The starting design is a 76-residue minibinder against the aspartate carbamoyltransferase regulatory chain of Methanoregula boonei. All structures and binding outcomes here come from computer models of the pair, not from experiments.

Target: MRHIAAADTGDDEGEGLLVRRIKNGTVIDHIDGGEALNVIRILGISGTTNEALSIATNVPSKHMGSTKDIVKISNRELSKEEVDRIALISPNATINIIRHFKVCEKQGVEIPTVIEGSVRCPNPGCITRTNEPIRTRFAVLPDGKGLRCLYCDSVITKDLTSYII

Starting design: QRFDDFTAALQKNPGNVEEARRILREFWKQFKEDVDDDDDEEISENVRGFIVYDPDSKRLLYFALTRDYHFFVYRW

Modelled complex:
């Protein structure tokens, strides 16, 4: 087992800060506990990204009645498509847009009725899985817990995150 | 830079759970300054994890404190 020693630089000025405030960027709050890394993946953020990230996991939340994760991303505002991807994983998430060190917008996410370009079809025979560069299109099922491919009618009801592009 | 300072301080005092908890509280204080929410909770004694990525150095630090007061460092 590896150990992390508690540490203090001995400096109570801002020089010793572990997490700096966001001048411009995004805070994604109310992520279902345990889903933060999936959220990072669907945003296309990898270990080579240029955005500073900080993540708090397993934070107690009275709002959600369980635990939540929180993701802070510097210098990035999310597109509608990216917000829709987050909604698939964490429909209770709240997107906070920060400009000039202030939250200037706060919005919930909504599960869309159709998802485009975000989900890979599980059917190897689907036209979206061939040599044609066709964007995928999925209808969100009425219970909100499944996706139906609009080309081949294949259905995804489990492990949705494994099919996100 | 703060990431190197944090790592160096952790290496000086391995296994000190009380220092880990103090730093965890300090991280949370710093982290929550951008969080606009009335979900204002004290740090739980339960499992807690933080991931910090510094794009300049390409370093990733994973810090977790379990309820049995054990914790992990992962570097990327």
């Amino acid at each position: 087992m590896r150990h992390i020693a508690a540490a203090d630089t001995g400096d109570d000025e801002g020089e010793g800060l572990l997490v700096r405030r966001i001048k411009n960027g995004t805070v994604i709050d109310h992520i279902d506990g345990g889903e933060a890394l999936n959220v990072i993946r669907i945003l296309g953020i990898s270990g080579t990204t240029n955005e500073a990230l900080s993540i708090a996991t397993n934070v107690p939340s009275k709002h959600m009645g369980s635990t939540k994760d929180i993701v802070k991303i510097s210098n990035r505002e999310l597109s509608k498509e990216e917000v829709d991807r987050i909604a698939l994983i964490s429909p209770n998430a709240t997107i906070n847009i920060i400009r000039h060190f202030k939250v200037c917008e706060k919005q919930g996410v909504e599960i869309p009725t159709v998802i485009e370009g975000s989900v890979r079809c599980p059917n190897p025979g689907c036209i979206t899985r061939t040599n044609e560069p066709i964007r995928t299109r999925f209808a969100v099922l009425p219970d909100g817990k499944g996706l139906r491919c609009l080309y081949c009618d294949s259905v995804i009801t489990k492990d949705l995150t494994s099919y996100i592009i | 830079q703060r990431f190197d300072d944090f790592t160096a301080a952790l290496q000086k005092n391995p296994g000190n759970v009380e220092e880990a908890r103090r730093i965890l509280r300090e991280f949370w204080k710093q982290f929550k300054e951008d969080v606009d929410d009335d979900d204002d909770e004290e740090i739980s004694e339960n499992v807690r994890g933080f991931i910090v990525y510094d794009p300049d150095s390409k370093r990733l630090l994973y810090f977790a404190l379990t309820r049995d007061y054990h914790f992990f460092v992962y570097r990327w």

The binder's second helix lies across the target's sheet, an acidic loop reaches target Lys68 and Lys106, and the binder's first strand pairs with the target strand running from Leu53 to Thr57. This is the first working design, the reference for each trial until something betters it. Substitutions always refer to the binder.

## Trial 1

Gln30, in helix 2, lies against target Leu17 and Leu18 and hydrogen-bonds to the backbone of Leu18 and Val19. Does Gln30His undermine the working design?

Prediction: No, it keeps pace and is not adopted. The pose shifts, and His30 touches only target Val19. The glutamine's hydrogen bonds appear dispensable.

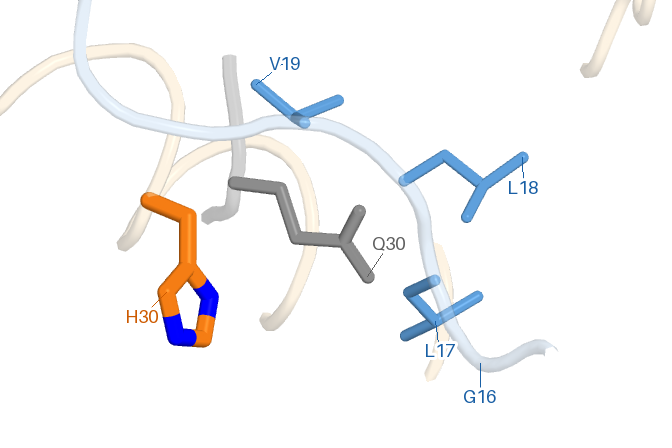
Gln30His beside target Leu17, Leu18 and Val19, with the old side chain gray, the new one orange and target residues blue. Here and below, any dashes link polar atoms that lie close in one sampled model; only those that persist from model to model count as bonds in the text.

## Trial 2

Ala8, in helix 1, has no steady target contact, while Gln30 holds the target's Leu17–Val19 stretch. Would Ala8Glu/Gln30Val help or hurt?

Prediction: Neither, really, and the working design stays. In a shifted pose, Glu8 remains free and Val30 meets target Val19 and Arg20. Nonpolar contact may compensate for the lost hydrogen bonds.

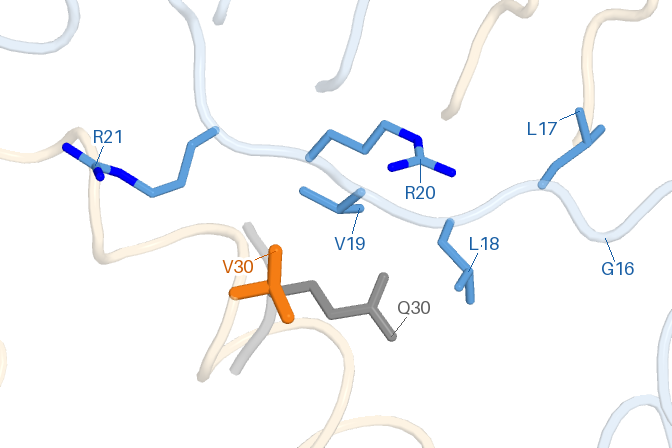
Gln30Val beside target Leu18, Val19 and Arg20.

## Trial 3

Consider Val35Tyr/Val52Ile/Leu61Tyr. Loop residue Val35 rests on target Ile70, strand residue Val52 grazes target Leu18 and Leu53, and Leu61 has no steady partner. Does the set raise, lower or preserve binding?

Prediction: It preserves binding and is left behind. Tyr35 adds target Val27, Asp29 and Asn96, Ile52 meets target Ser54, and Tyr61 brushes target Ala6. As the pose shifts, binder residues 33, 34 and 36 lose some packing, perhaps cancelling the gains.

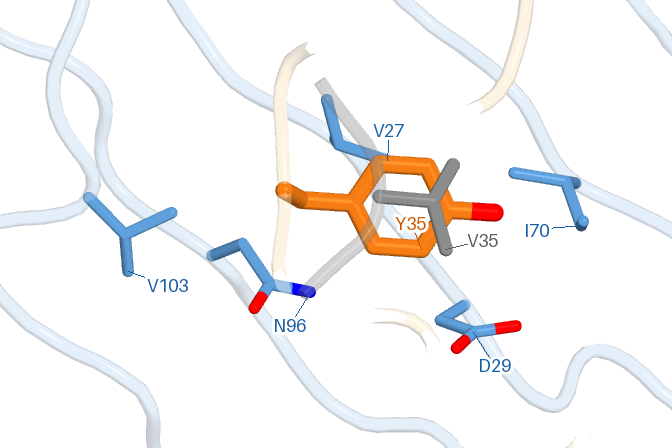
Val35Tyr among target Val27, Asp29, Ile70 and Asn96.

## Trial 4

Imagine a binder differing only by Gln1Met/Asn13Val/Glu19Ile. Gln1 and Asn13 have no steady target contact, and Glu19, in helix 2, skims target Ala6 and Ala7. How would its affinity compare?

Prediction: Higher affinity, making this the working design. The pose shifts, Met1 brushes target Leu17 and Leu18, and binder Asp40 reaches target Lys62. Val13 and Ile19 have no steady partners. These sparse contacts do not explain the gain or single out a substitution.

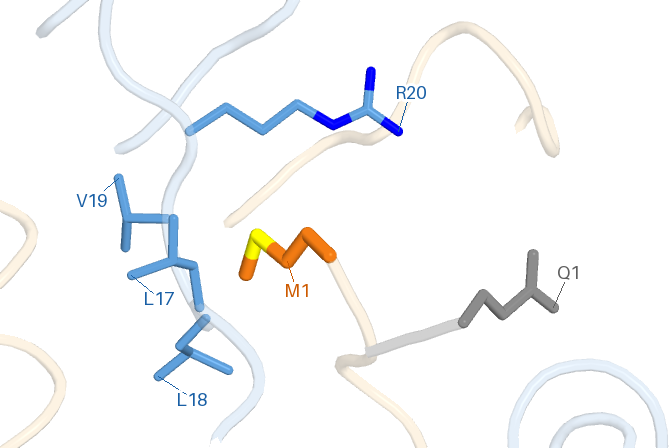
Gln1Met near target Leu17 and Leu18, with the old binder overlaid on the new pose.

## Trial 5

In helix 2, Phe27 touches target Val19 and Ala56. Phe31 sits among target Val19, Ser54, Ile55, Ala56, Ile70 and Lys72, its backbone hydrogen-bonded to Lys72. Does Phe27Trp/Phe31Val improve binding?

Prediction: No, it makes binding far worse, and the variant is dropped. No reliable pose emerges. Valine may underfill the pocket or tryptophan may crowd it; this pair cannot distinguish the two.

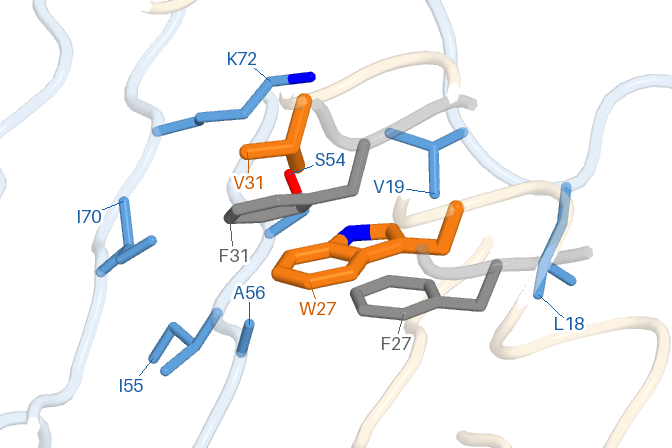
Phe27Trp/Phe31Val laid onto the earlier pose, near target Val19, Ala56 and Ile70.

## Trial 6

Near the binder's N-terminus, Arg2 grazes target Leu17 and Phe6 rests on target Leu18; C-terminal Trp76 touches target Gly47. Does Arg2Tyr/Phe6Trp/Trp76Tyr undermine the working design?

Prediction: No, it keeps pace, without being adopted. Tyr2 and Trp6 hold no steady contact, and Tyr76 only skims target Gly47 and Thr48. The original contacts seem to contribute little at this stage.

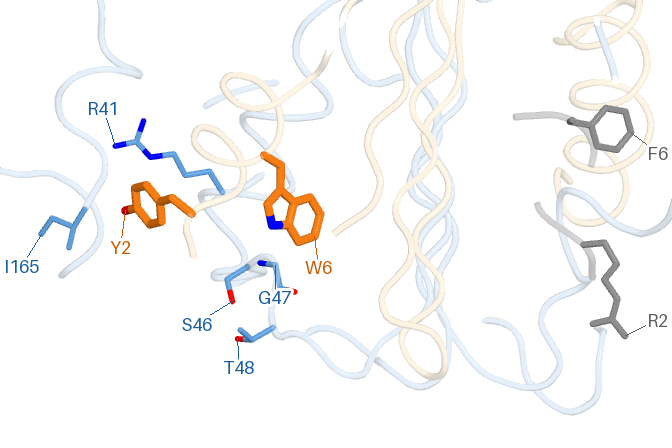
Arg2Tyr/Phe6Trp with target Arg41, Gly47 and Thr48, the old binder overlaid on the new pose.

## Trial 7

Phe27 lies on target Val19 and Ala56, and Gln30 packs along and hydrogen-bonds to the target's Leu17–Val19 stretch. Would Phe27Val/Gln30Val help or hurt?

Prediction: Help, and both are carried forward. Val27 grazes target Leu18 and Val19, and Val30 touches Val19. Binder Met1 now forms a backbone hydrogen bond with target Leu18, while binder Phe3 settles against target Gly16 and Leu17. The smaller side chains may together make room for this loop to meet the N-terminus.

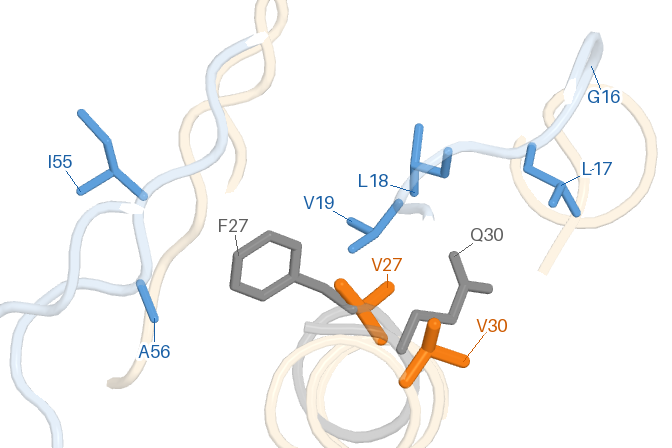
Phe27Val/Gln30Val beside target Leu17, Leu18, Val19 and Ala56.

## Trial 8

Consider Arg75Glu, in strand 3, where the arginine has no steady target contact. Does it raise, lower or preserve binding?

Prediction: It raises binding and joins the working design. Glu75 also lacks a partner, though binder Glu41 gains a salt bridge to target Lys62. A more negative binder might suit the target's basic residues, but direct contacts offer no explanation.

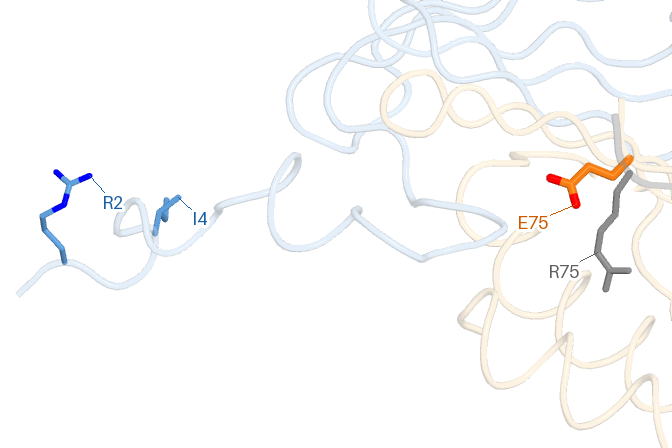
Arg75Glu with target Arg2 and Ile4.

## Trial 9

Imagine a binder differing only by Ile23Phe/Val27Met, both in helix 2. Ile23 has no steady partner, and Val27 lightly touches target Leu18 and Val19. How would its affinity compare?

Prediction: Lower affinity, so the pair is rejected. Phe23 brushes target Met1 and Ile4, and Met27 brushes target Val19. The pose shifts, and the binder's N-terminus loses its backbone hydrogen bonds to target Gly16 and Leu18. Added bulk may displace that loop.

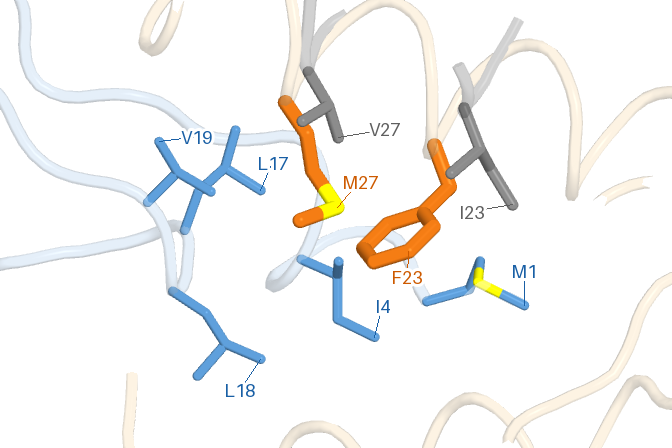
Ile23Phe/Val27Met near target Met1, Ile4, Leu18 and Val19.

## Trial 10

Phe3, in helix 1, covers target Gly16, Leu17 and Leu18 and makes a backbone hydrogen bond with Gly16. Loop residue Asp38 is free, and Val52 skims target Leu18, Val19, Leu53 and Ser54. Does Phe3Asn/Asp38Glu/Val52Ile improve binding?

Prediction: No, binding is far worse, and none is kept. Ile52 meets target Val19, but Asn3 and Glu38 have no steady partners. In the shifted pose, binder Met1, Arg2 and Phe6 also lose contacts with the target loop. Losing the Phe3 ring is a plausible cause.

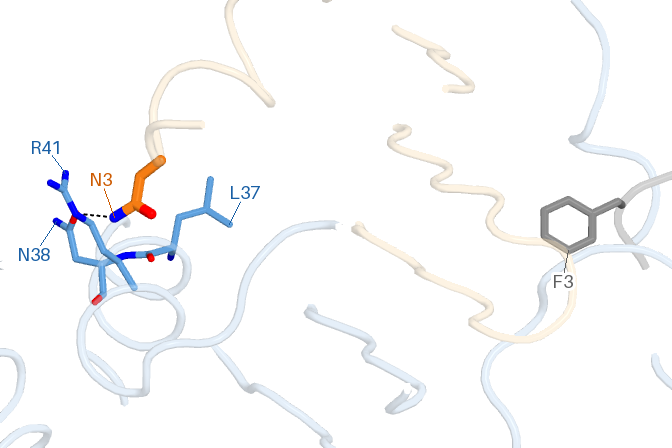
Phe3Asn with target Leu37, Asn38 and Arg41, the old binder overlaid on the new pose.

## Trial 11

Ala9, in helix 1, makes no steady contact with the target. Does Ala9Lys undermine the working design?

Prediction: Yes, severely, and it is discarded. Lys9 finds no partner either, yet the pose shifts and the N-terminal bonds to target Gly16 and Leu18 disappear. The effect seems indirect: a long, charged side chain may disturb how helix 1 sits.

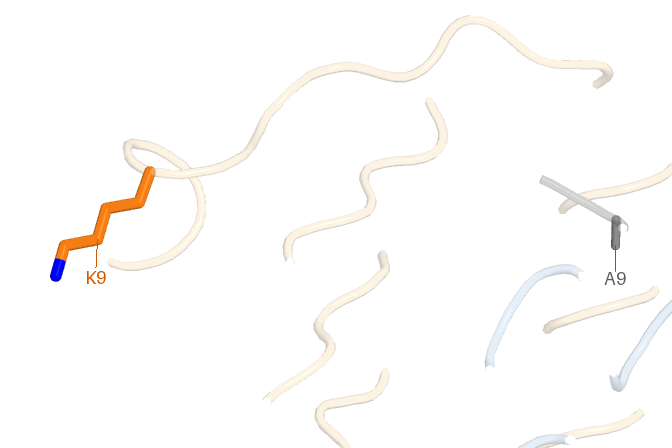
Ala9Lys with the old binder overlaid on the new pose and no target residue close enough to draw.

## Trial 12

Phe3 lies over target Gly16, Leu17 and Leu18. Would Phe3Asn alone help or hurt?

Prediction: Hurt, by a wide margin, so Phe3 stays. Asn3 loses contact, the pose shifts, and neighboring binder residues let go of the loop. This substitution suffices for a loss like that in trial 10, probably because a small polar amide cannot replace an aromatic ring against leucines.

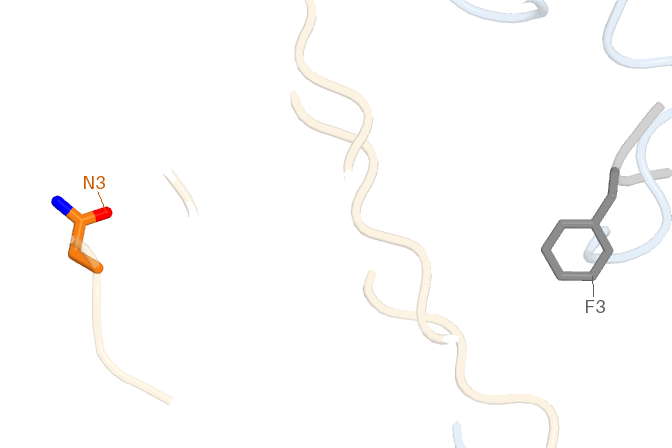
Phe3Asn with the old binder overlaid on the new pose and no target residue within drawing range.

## Trial 13

Consider Phe6Tyr, which adds a hydroxyl to the helix 1 ring resting on target Leu18. Does it raise, lower or preserve binding?

Prediction: It lowers binding sharply and is not kept. Tyr6 still touches target Leu18 and adds Ile4, but the N-terminal backbone bonds vanish. The hydroxyl may disrupt an arrangement absent in trial 6, when tryptophan was tolerated here alongside other substitutions.

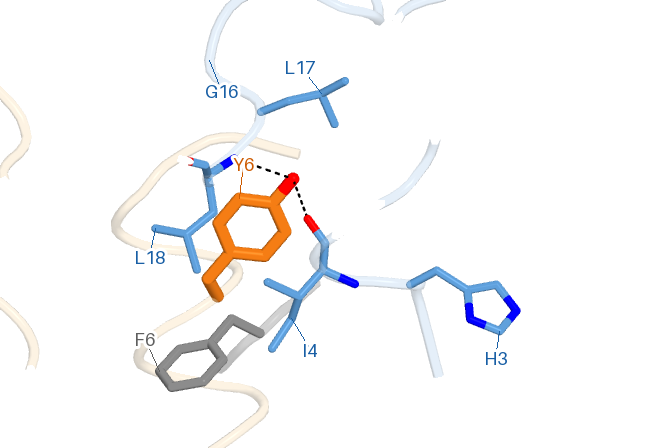
Phe6Tyr near target Ile4, Gly16, Leu17 and Leu18.

## Trial 14

Imagine a binder differing only by Phe3Asn/Ile19Leu/Ile23Phe. Phe3 holds the target's Gly16–Leu18 loop, while neither isoleucine has a steady partner. How would its affinity compare?

Prediction: Much lower affinity, leaving the working design unchanged. Phe23 reaches target Ile4 in a shifted pose, but Asn3 and Leu19 are unengaged and the N-terminus releases the loop. The helix 2 substitutions apparently cannot offset Phe3Asn.

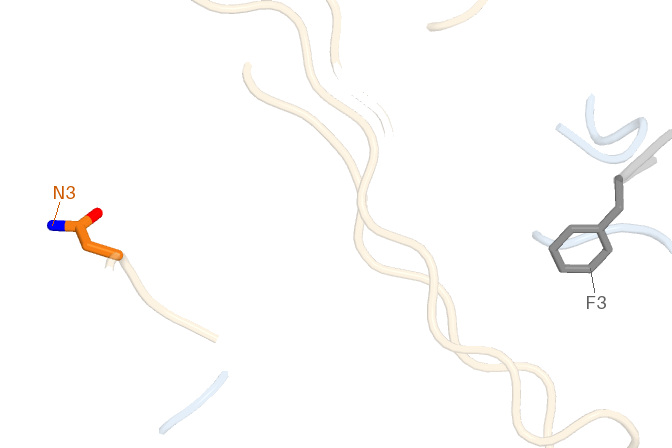
Phe3Asn in the triple variant, with the old binder overlaid and no target residue near enough to draw.

## Trial 15

Phe6 touches target Leu18, and Phe31 fills the pocket between target Val19 and Ile70. Loop residue Asp39 hydrogen-bonds to target Ser61 and the Lys62–His63 backbone, and forms a salt bridge with Lys68. Does Phe6Leu/Phe31Asn/Asp39Glu improve binding?

Prediction: No, it makes binding far worse and is dropped. The complex cannot be placed with confidence. Asparagine may suit the largely nonpolar pocket poorly, and glutamate may overreach the aspartate's partners, but their effects are not separated.

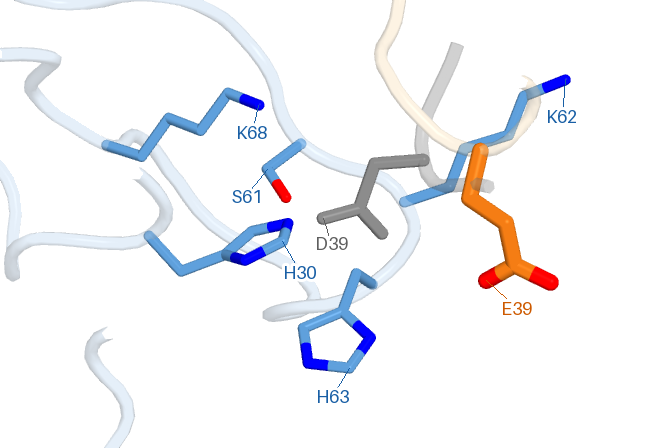
Asp39Glu beside target Ser61, Lys62, His63 and Lys68.

## Trial 16

Phe31 nestles against target Val19, Ser54–Ala56, Ile70 and Lys72. Does Phe31Thr undermine the working design?

Prediction: Yes, drastically, so Phe31 stays. This single substitution leaves no dependable pose. Threonine, like the valine and asparagine tried earlier, is probably too small to fill the pocket.

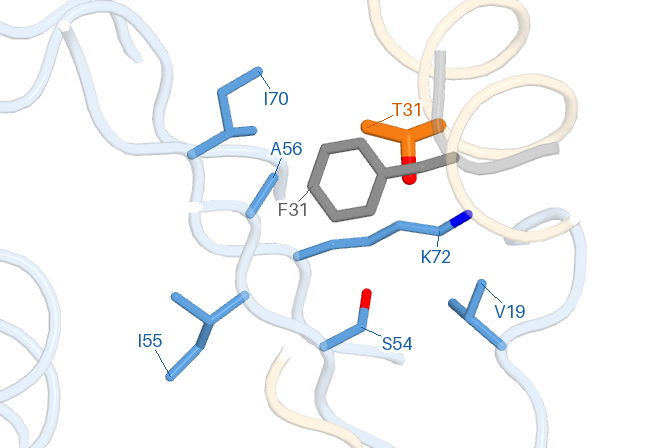
Phe31Thr among target Val19, Ile55, Ala56, Ile70 and Lys72.

## Trial 17

Phe3 holds the target's Gly16–Leu18 loop. Asp34, in helix 2, forms salt bridges with target Arg21 and Lys72 and hydrogen-bonds to the Ile22 backbone. Loop residue Pro55 rests on target Asn50–Ala52. Would Phe3Ser/Asp34Gly/Pro55Glu help or hurt?

Prediction: Hurt badly, and none is retained. No credible pose is found. Removing a ring, a paired charge and a rigid proline could each contribute.

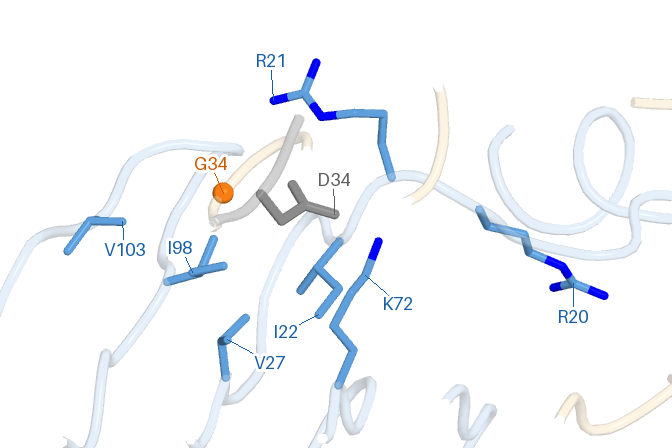
Asp34Gly laid onto the earlier pose, near target Arg21, Ile22 and Lys72.

## What this target wants

The best design comes from trial 8 and carries Gln1Met/Asn13Val/Glu19Ile/Phe27Val/Gln30Val/Arg75Glu. It is predicted to bind far better than the start, with a confidently modeled interface.

Final design: MRFDDFTAALQKVPGNVEIARRILREVWKVFKEDVDDDDDEEISENVRGFIVYDPDSKRLLYFALTRDYHFFVYEW

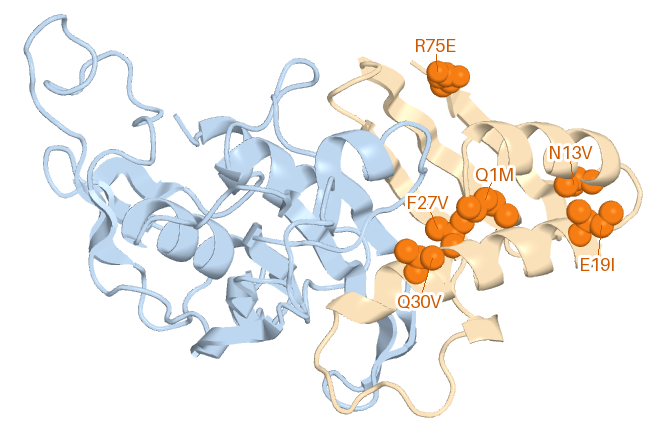
The final complex, with the target pale blue, the binder pale orange and side chains that differ from the start as orange spheres.

The predictions favor a large hydrophobic ring at binder position 31, filling the pocket by target Val19, Ala56 and Ile70. They also favor phenylalanines at binder positions 3 and 6 against the target's Gly16–Leu18 loop, with the N-terminal backbone hydrogen-bonded alongside. Small valines at binder positions 27 and 30, introduced together, accompany that arrangement, and glutamate is preferred over arginine at 75.

The modeled interface also rests on features never tested singly. Acidic binder residues 33, 34, 36, 37, 39 and 41 meet target Arg21, Lys62, Lys68, Lys72 and Lys106, while binder Asp54 and Asp56 meet target Arg20. Binder Gly49, Ile51 and Tyr53 pair with the target's strand through their backbones.

In the binder, the predictions argue against small side chains at 31, a small polar residue at 3, tyrosine at 6, lysine at 9, and enlarging 23 and 27 together.